# Side-chain requirements for a minibinder against a MazG-related protein

The site on this MazG-related protein from Gammaproteobacteria poses a problem of mixed chemistry. Its helices set aliphatic and aromatic side chains among charged and polar ones, while a neighbouring strand and loop offer backbone groups for hydrogen bonding. A binder must cover the nonpolar surface without leaving polar groups buried and unpaired.

Target sequence: MAQYETTSEVIVSQKVKVALLWLKDILESKQISYQIVGGLAAKIHGGSREVADIDLYIHKSDVHKILADVNQYISKPLTHYIEGSWDLEYFQLIYGSQKIEIGLAPGTKIRASEGDKWHELHTNFERSVSGEYLGVVVPTIPVDDLVAYKRVLGREVDLIDIQELTGEIAP

Starting minibinder, 84 residues: SYADELRAIVKEAKTPEQLFESSFAFAIRAVEANVKKGDPAVDEMIYQVVNAIVGMVESAKKSGDLEAVFQKTKDRIEEIAQQQ

This is the structural model for those sequences.
């Protein structure tokens, strides 16, 4: 019983690692700039939440370079989506049971959960920092940039991540 | 060969944990070896192995017959090996 719960936590991290390695190799072999964001970036910076998706951005002008290489794994096609707090172009892959979401920059907009005002989310690839997940080194959104956009979104999980990343003492 | 490695993994695994650990170690080595080559058959093999292991863990959470889940997973990995 306890063995399978431990295995479950390890399988989550190992399938993230396999998918991340696979994707990293494709992107870097094609010299595509990218930036890991979202929950994986929070985890890389010391957050405690389990990684659900691999979230990243690439330049809009680069997306044509990768689509053929990943075509068989596309689970949501590249198009313009307006979904909840997000207004963006992205596509979704599933590789080895791991969901990957690749957003295009520029052009992504976000809003607060209870707000109507859209804010442009600026992805600055030159500000990327070297992050590491289970030995896999990837360009990662700086903590300040991550916290900034999570403050705009303001979802419960964003507030948890902000608290952990900023060093605030929980009550 | 990948077929030989997968068959060895199946033969040597005495527990679901051993099968899981060896299969993920294999998947990681295979991903790294396929860098720059980009062989889609290798990418597909890795995908299938990882799916089988994830499926074993998910099935084990729902099933009271852990030995059957373990054996079914070994059979699936053997099937993958035969396709290589």
């Amino acid at each position: 019983m306890a063995q399978y719960e431990t295995t479950s936590e390890v399988i989550v991290s190992q399938k993230v690692k396999v998918a991340l390695l696979w994707l990293k190799d494709i992107l870097e072999s094609k010299q595509i700039s990218y930036q890991i964001v979202g929950g994986l970036a929070a985890k890389i910076h010391g957050g405690s939440r389990e990684v659900a998706d691999i979230d990243l951005y690439i330049h809009k002008s680069d997306v044509h370079k990768i689509l053929a290489d990943v075509n068989q794994y596309i689970s949501k096609p590249l198009t313009h989506y307006i979904e909840g707090s997000w207004d963006l172009e992205y596509f979704q892959l599933i590789y080895g049971s791991q969901k990957i979401e690749i957003g295009l920059a520029p052009g992504t907009k976000i809003r607060a959960s209870e707000g109507d005002k859209w804010h442009e989310l600026h992805t600055n690839f030159e500000r990327s920092v070297s992050g590491e997940y289970l030995g896999v080194v990837v360009p990662t959104i700086p903590v300040d940039d991550l916290v900034a956009y999570k403050r705009v979104l303001g979802r419960e999980v964003d507030l948890i991540d902000i608290q952990e990343l900023t060093g605030e003492i929980a009550p | 060969s990948y077929a030989d490695e997968l068959r060895a993994i199946v033969k040597e695994a005495k527990t679901p944990e051993q099968l899981f650990e060896s299969s993920f170690a294999f998947a990681i080595r295979a991903v790294e070896a396929n860098v720059k080559k980009g062989d889609p058959a290798v990418d597909e093999m890795i995908y299938q192995v990882v799916n089988a292991i994830v499926g074993m863990v998910e099935s084990a959470k729902k099933s009271g017959d852990l030995e059957a889940v373990f054996q079914k997973t070994k059979d699936r990995i053997e099937e993958i090996a035969q396709q290589q």

All structures and changes in binding described here are computational predictions, not laboratory measurements. Each step mutates the template, meaning the best binder so far, and is compared with it.

## 1. F24Y+E44M

With F24Y+E44M, predicted affinity decreases. In binder helix 2, Phe24 lies against target Ile11, Gln14, Lys15 and Val18; tyrosine keeps all but Ile11. In helix 3, Glu44 only grazes target Tyr73, whereas methionine meets Gln72 and Tyr73, with a backbone hydrogen bond to the latter. The lost Ile11 contact may outweigh these gains, but either mutation could be responsible, and neither is kept.

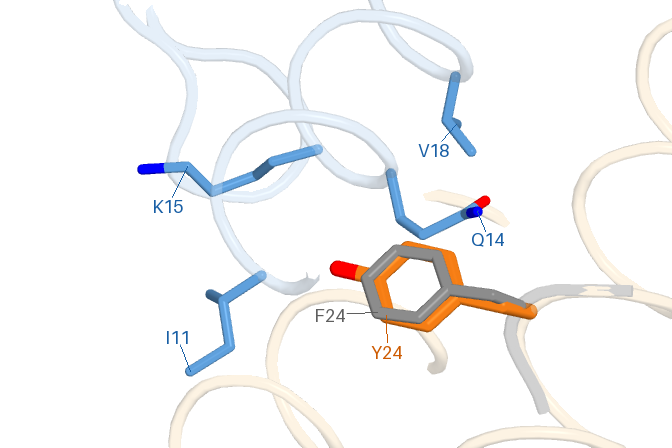
F24Y beside target Ile11, Gln14, Lys15 and Val18, with the old side chain gray, the new one orange and target residues blue. Dashes in these pictures mark polar contacts in a single prediction; some don't hold up in repeat predictions, and the text doesn't count them.

## 2. Y47L

Y47L sharply decreases predicted affinity. Tyr47, in binder helix 3, rests against target Tyr73 and Tyr95, and the leucine variant cannot be placed reliably on the target. Leucine's branched shape may fit poorly beside these rings. The template is unchanged.

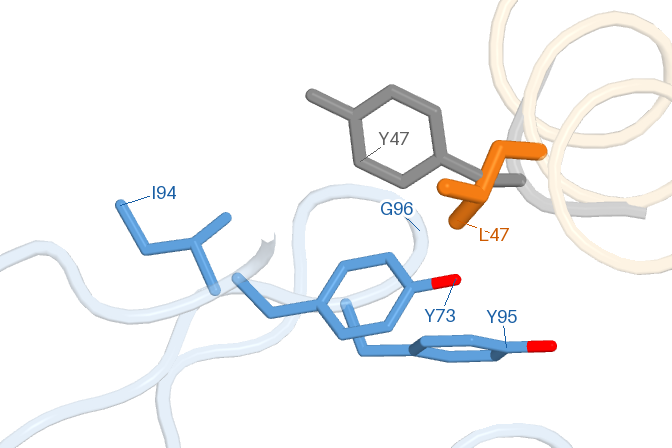
Y47L with target Tyr73, Ile94, Tyr95 and Gly96.

## 3. I28Q

Predicted affinity falls steeply with I28Q, which is discarded. Ile28, in binder helix 2, contacts target Lys17, and glutamine leaves the binding arrangement uncertain. Lysine has a long hydrocarbon stem beneath its charge, which plausibly suits isoleucine better than a polar amide.

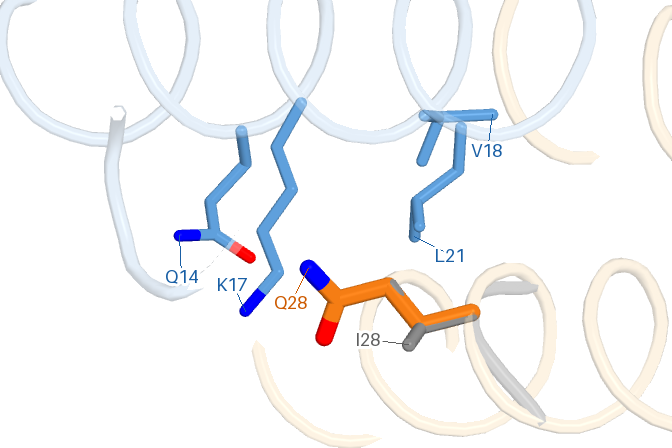
I28Q, laid onto the template's pose, near target Gln14, Lys17, Val18 and Leu21.

## 4. F24N

F24N brings a large decrease in predicted affinity. No dependable complex emerges, so any explanation rests on the template. Asparagine is short and polar, and probably cannot replace the ring that spans target Ile11, Gln14, Lys15 and Val18. The binder retains Phe24.

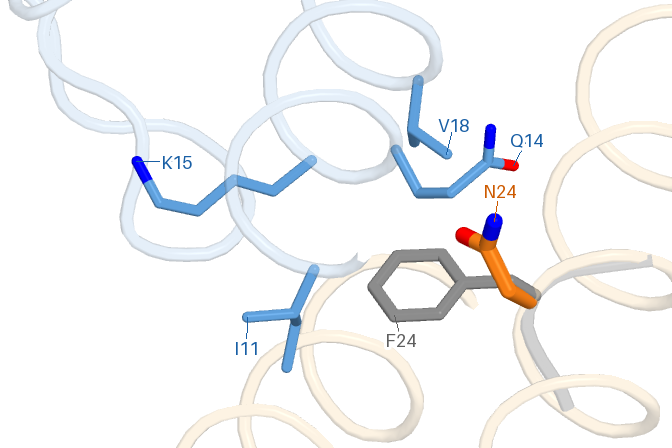
F24N, superimposed on the template's pose, with target Ile11, Gln14, Lys15 and Val18.

## 5. I28E

After I28E, predicted affinity decreases greatly. Glutamate could in principle pair with target Lys17, but the variant finds no well-defined position. Together with the glutamine result, this suggests that the nonpolar contact of binder Ile28, which stays, is worth more than a possible charge pair.

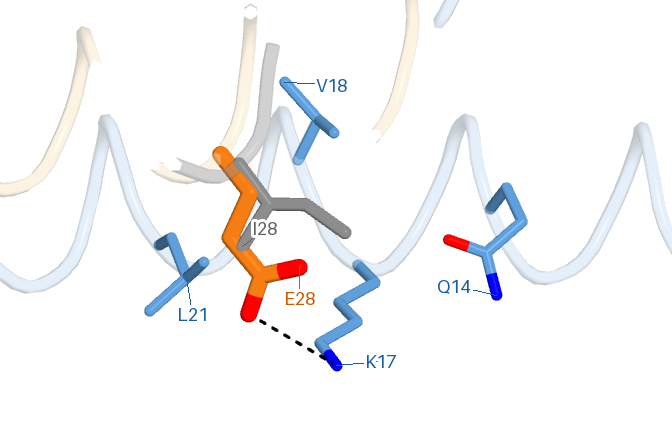
I28E beside target Gln14, Lys17, Val18 and Leu21.

## 6. F24Q

F24Q strongly decreases predicted affinity and is set aside. Glutamine reaches farther than asparagine, yet the complex is again uncertain. Extra length appears not to compensate for losing a broad nonpolar face against the target helix bearing Ile11 and Lys15.

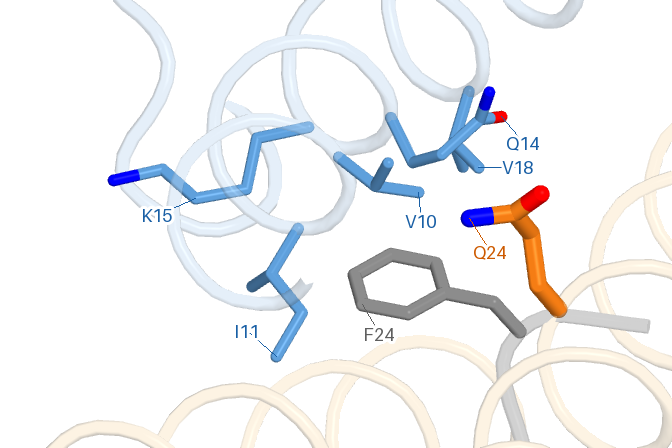
F24Q among target Val10, Ile11, Gln14, Lys15 and Val18.

## 7. I46M+V57A

The pair I46M+V57A causes a large decrease in predicted affinity. In binder helix 3, Ile46 touches target Tyr95 and Val57 touches target Ile11; the variant's contacts cannot be assigned with confidence. Methionine adds flexibility and alanine removes bulk, so either could loosen the fit. Both are dropped.

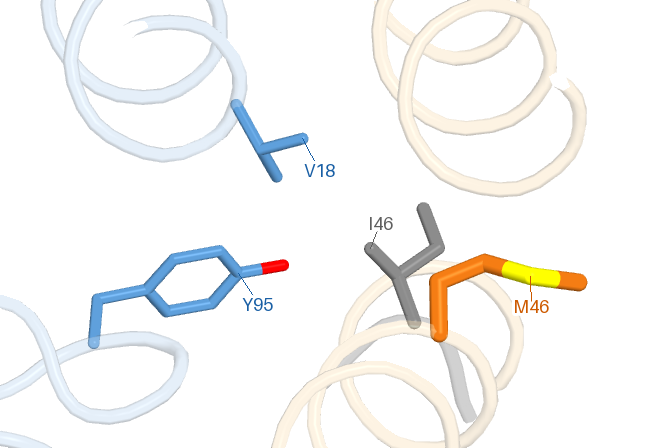
I46M, overlaid on the template's pose, with target Val18 and Tyr95.

## 8. D43I+I46M

Predicted affinity drops markedly with D43I+I46M, and the template stands. Asp43, in binder helix 3, lies against target Trp22 and makes a backbone hydrogen bond with Tyr95. The variant has no trustworthy placement. Isoleucine may disturb this polar junction, but I46M, shared with the previous step and never tested alone, could also account for the loss.

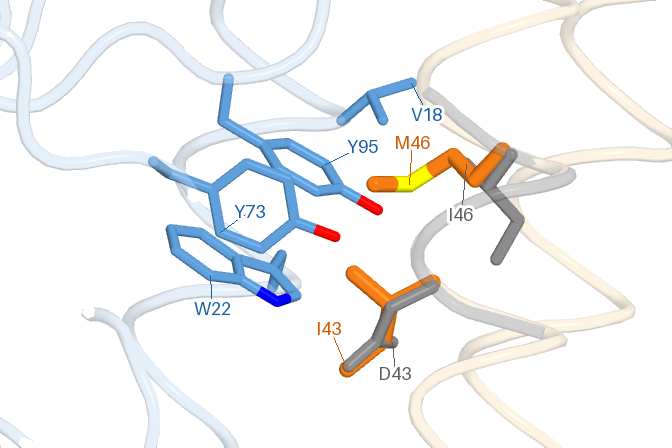
D43I+I46M, laid onto the template's pose, near target Val18, Trp22, Tyr73 and Tyr95.

## 9. N51D

N51D greatly increases predicted affinity and enters the template. Asn51, in binder helix 3, hydrogen-bonds to both the backbone and the side chain of target Ser97, while aspartate retains only the side-chain bond. A carboxylate may accept a stronger bond from the serine hydroxyl than an amide does, although the contacts alone do not explain so large a gain.

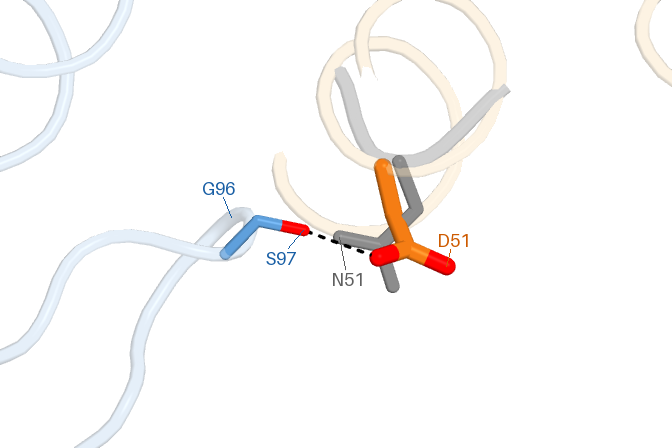
N51D beside target Gly96 and Ser97.

## 10. Y47L+V50T

Y47L+V50T decreases predicted affinity by a wide margin. In the new template, binder Tyr47 contacts target Tyr73, Tyr95 and Gly96 and has a backbone hydrogen bond with Tyr95. Binder Val50, a turn along helix 3, meets target Val18 and Gly96. The variant yields no reliable complex and is discarded. Because Y47L was already damaging alone, the effect of threonine's hydroxyl remains unknown.

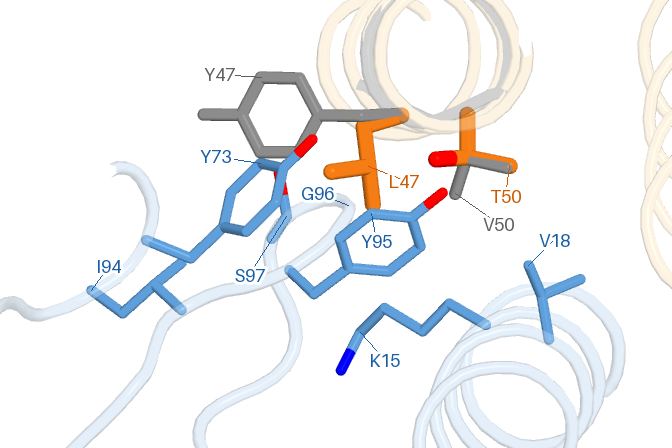
Y47L+V50T, superimposed on the template's pose, with target Val18, Tyr73, Tyr95 and Gly96.

## 11. Q18E+F20I

With Q18E+F20I, predicted affinity increases, and both helix 2 mutations are carried forward. Binder position 18 makes no persistent target contact as either glutamine or glutamate. Binder Phe20 touches target Thr7, Val10 and Ile11, whereas isoleucine touches only Ile11. The smaller side chain may sit more comfortably, or the added charge may act at a distance; this step cannot separate the two.

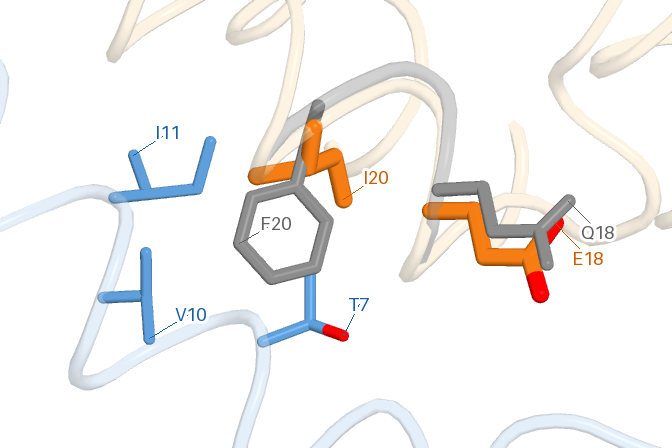
Q18E+F20I with target Thr7, Val10 and Ile11.

## 12. V50L

A large decrease in predicted affinity follows V50L. Leucine meets the same target residues as valine, Val18 and Gly96, and binder Ala27 gains a contact with Val18. These contacts do not explain the loss, though the larger side chain may crowd a closely fitted spot. Valine remains in the template.

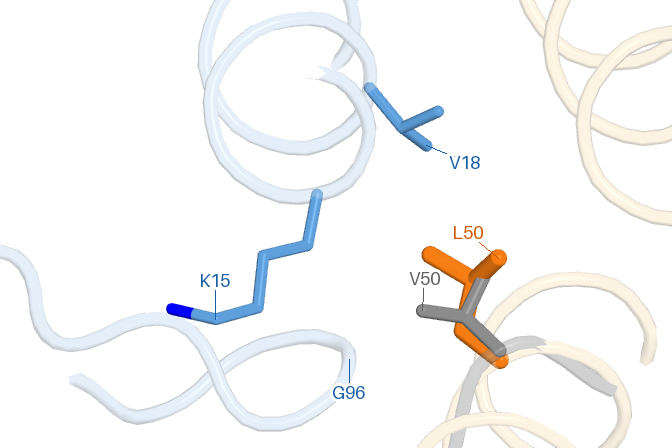
V50L near target Lys15, Val18 and Gly96.

## 13. T15M+V35R

T15M+V35R decreases predicted affinity and is not retained. Both positions lie in binder loops, and position 15 has no lasting target contact before or after. Arginine preserves the contact of Val35 with target Asp25 and adds a salt bridge, while binder Ala27 gains a contact with target Val18. However, binder Lys36 loses its backbone hydrogen bond to Asp25. That exchange may be unfavourable, although an effect of T15M cannot be excluded.

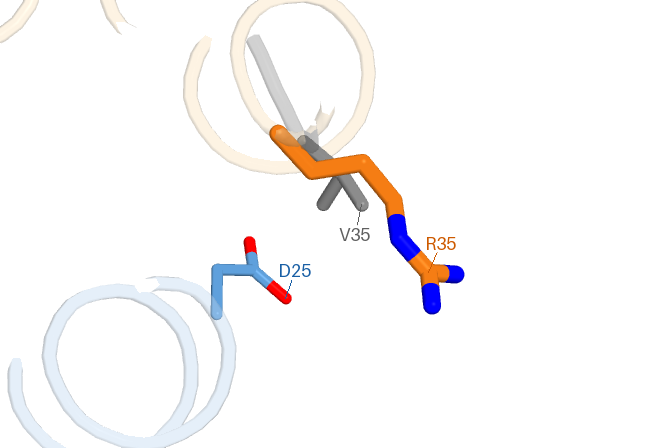
V35R beside target Asp25.

## 14. L66F

Predicted affinity is essentially unchanged by L66F. At this position in binder helix 4, leucine and phenylalanine both lean on target Tyr4. An aromatic ring seems to add nothing to the existing nonpolar contact, and the template keeps leucine.

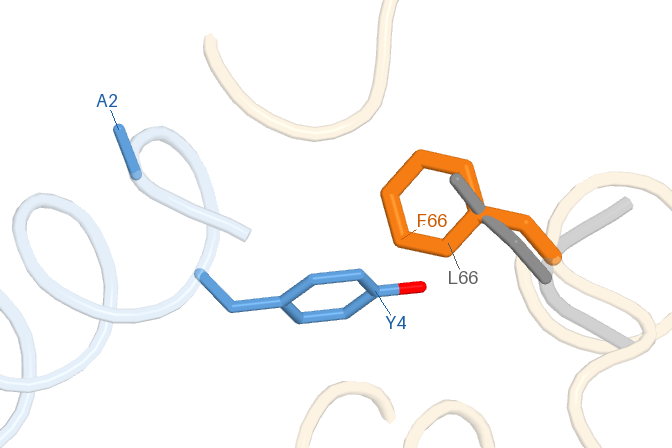
L66F with target Ala2 and Tyr4.

## 15. F24D

F24D decreases predicted affinity severely and is rejected. Binder Phe24 now covers target Ile11, Gln14 and Lys15, and with aspartate no convincing arrangement forms. Despite the nearby lysine, a short carboxylate probably supplies too little nonpolar surface and is costly to remove from water.

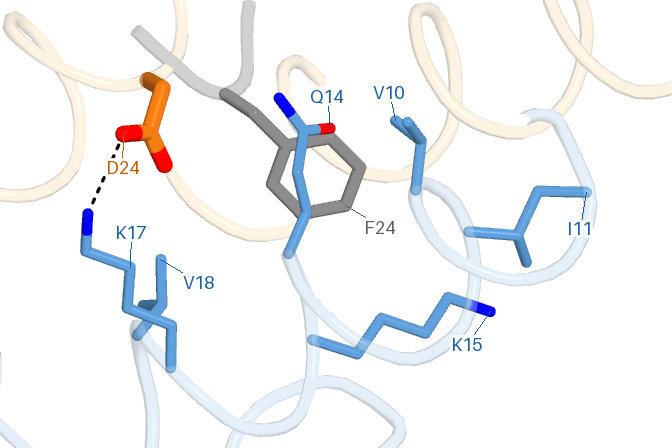
F24D among target Ile11, Gln14, Lys15 and Val18.

## 16. E17F

E17F leaves predicted affinity about the same. Glu17, in binder helix 2, only brushes target Ala2, and phenylalanine makes similarly faint contact with target Gln3 and Thr7. The position appears too peripheral for this change of chemistry to matter, and glutamate stays.

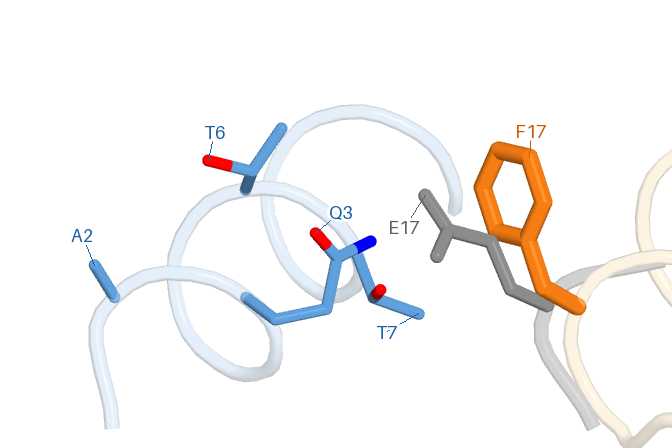
E17F near target Ala2, Gln3, Thr6 and Thr7.

## 17. Y47A

Y47A increases predicted affinity and joins the template. Alanine keeps the contact with target Tyr95 but gives up those that tyrosine makes with Tyr73 and Gly96. Meanwhile, binder Asp51 gains a contact with target Gly96 and a hydrogen bond to the Ser97 backbone. A small side chain may let helix 3 settle against this loop. Leucine, tested on earlier templates, perhaps offers neither that clearance nor tyrosine's flat ring.

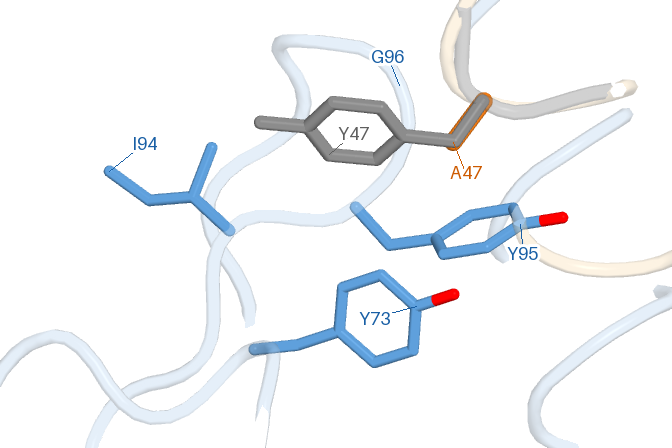
Y47A with target Tyr73, Ile94, Tyr95 and Gly96.

## The resulting design

The best design overall carries Q18E+F20I+Y47A+N51D. Its predicted affinity is far higher than that of the starting binder, and its interface is modelled with confidence.

Final sequence: SYADELRAIVKEAKTPEELIESSFAFAIRAVEANVKKGDPAVDEMIAQVVDAIVGMVESAKKSGDLEAVFQKTKDRIEEIAQQQ

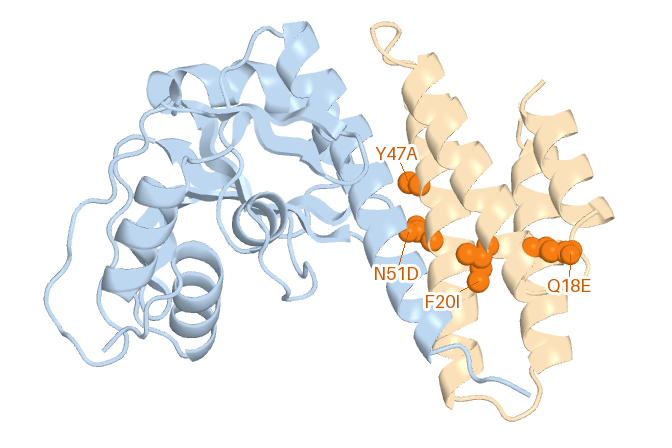
The whole final complex, with the target pale blue, the binder pale orange and side chains that differ from the start as orange spheres.

## What the target asks of a binder

Along binder helix 2, the predictions favour nonpolar side chains: Phe24 over target Ile11, Gln14 and Lys15, and Ile28 against target Lys17. Binder Ile20, favoured together with Glu18, also meets target Ile11, and the unvaried binder Val31 covers target Leu21 and Trp22.

Along helix 3, they favour compact residues facing the target segment from Tyr95 to Ser97: alanine at 47, valine at 50 and a hydrogen-bonding aspartate at 51. Binder Asp43 hydrogen-bonds to target Trp22 and Tyr95, Glu44 to target Tyr73, and Lys36 to target Asp25, although their individual contributions are untested. Positions 17 and 66 each tolerate phenylalanine without benefit.

The predictions argue against amides or acids at 24 and 28, even with target lysines nearby, and against leucine at 47 or 50. At this site, a suitable side-chain shape appears to matter more than additional contacts.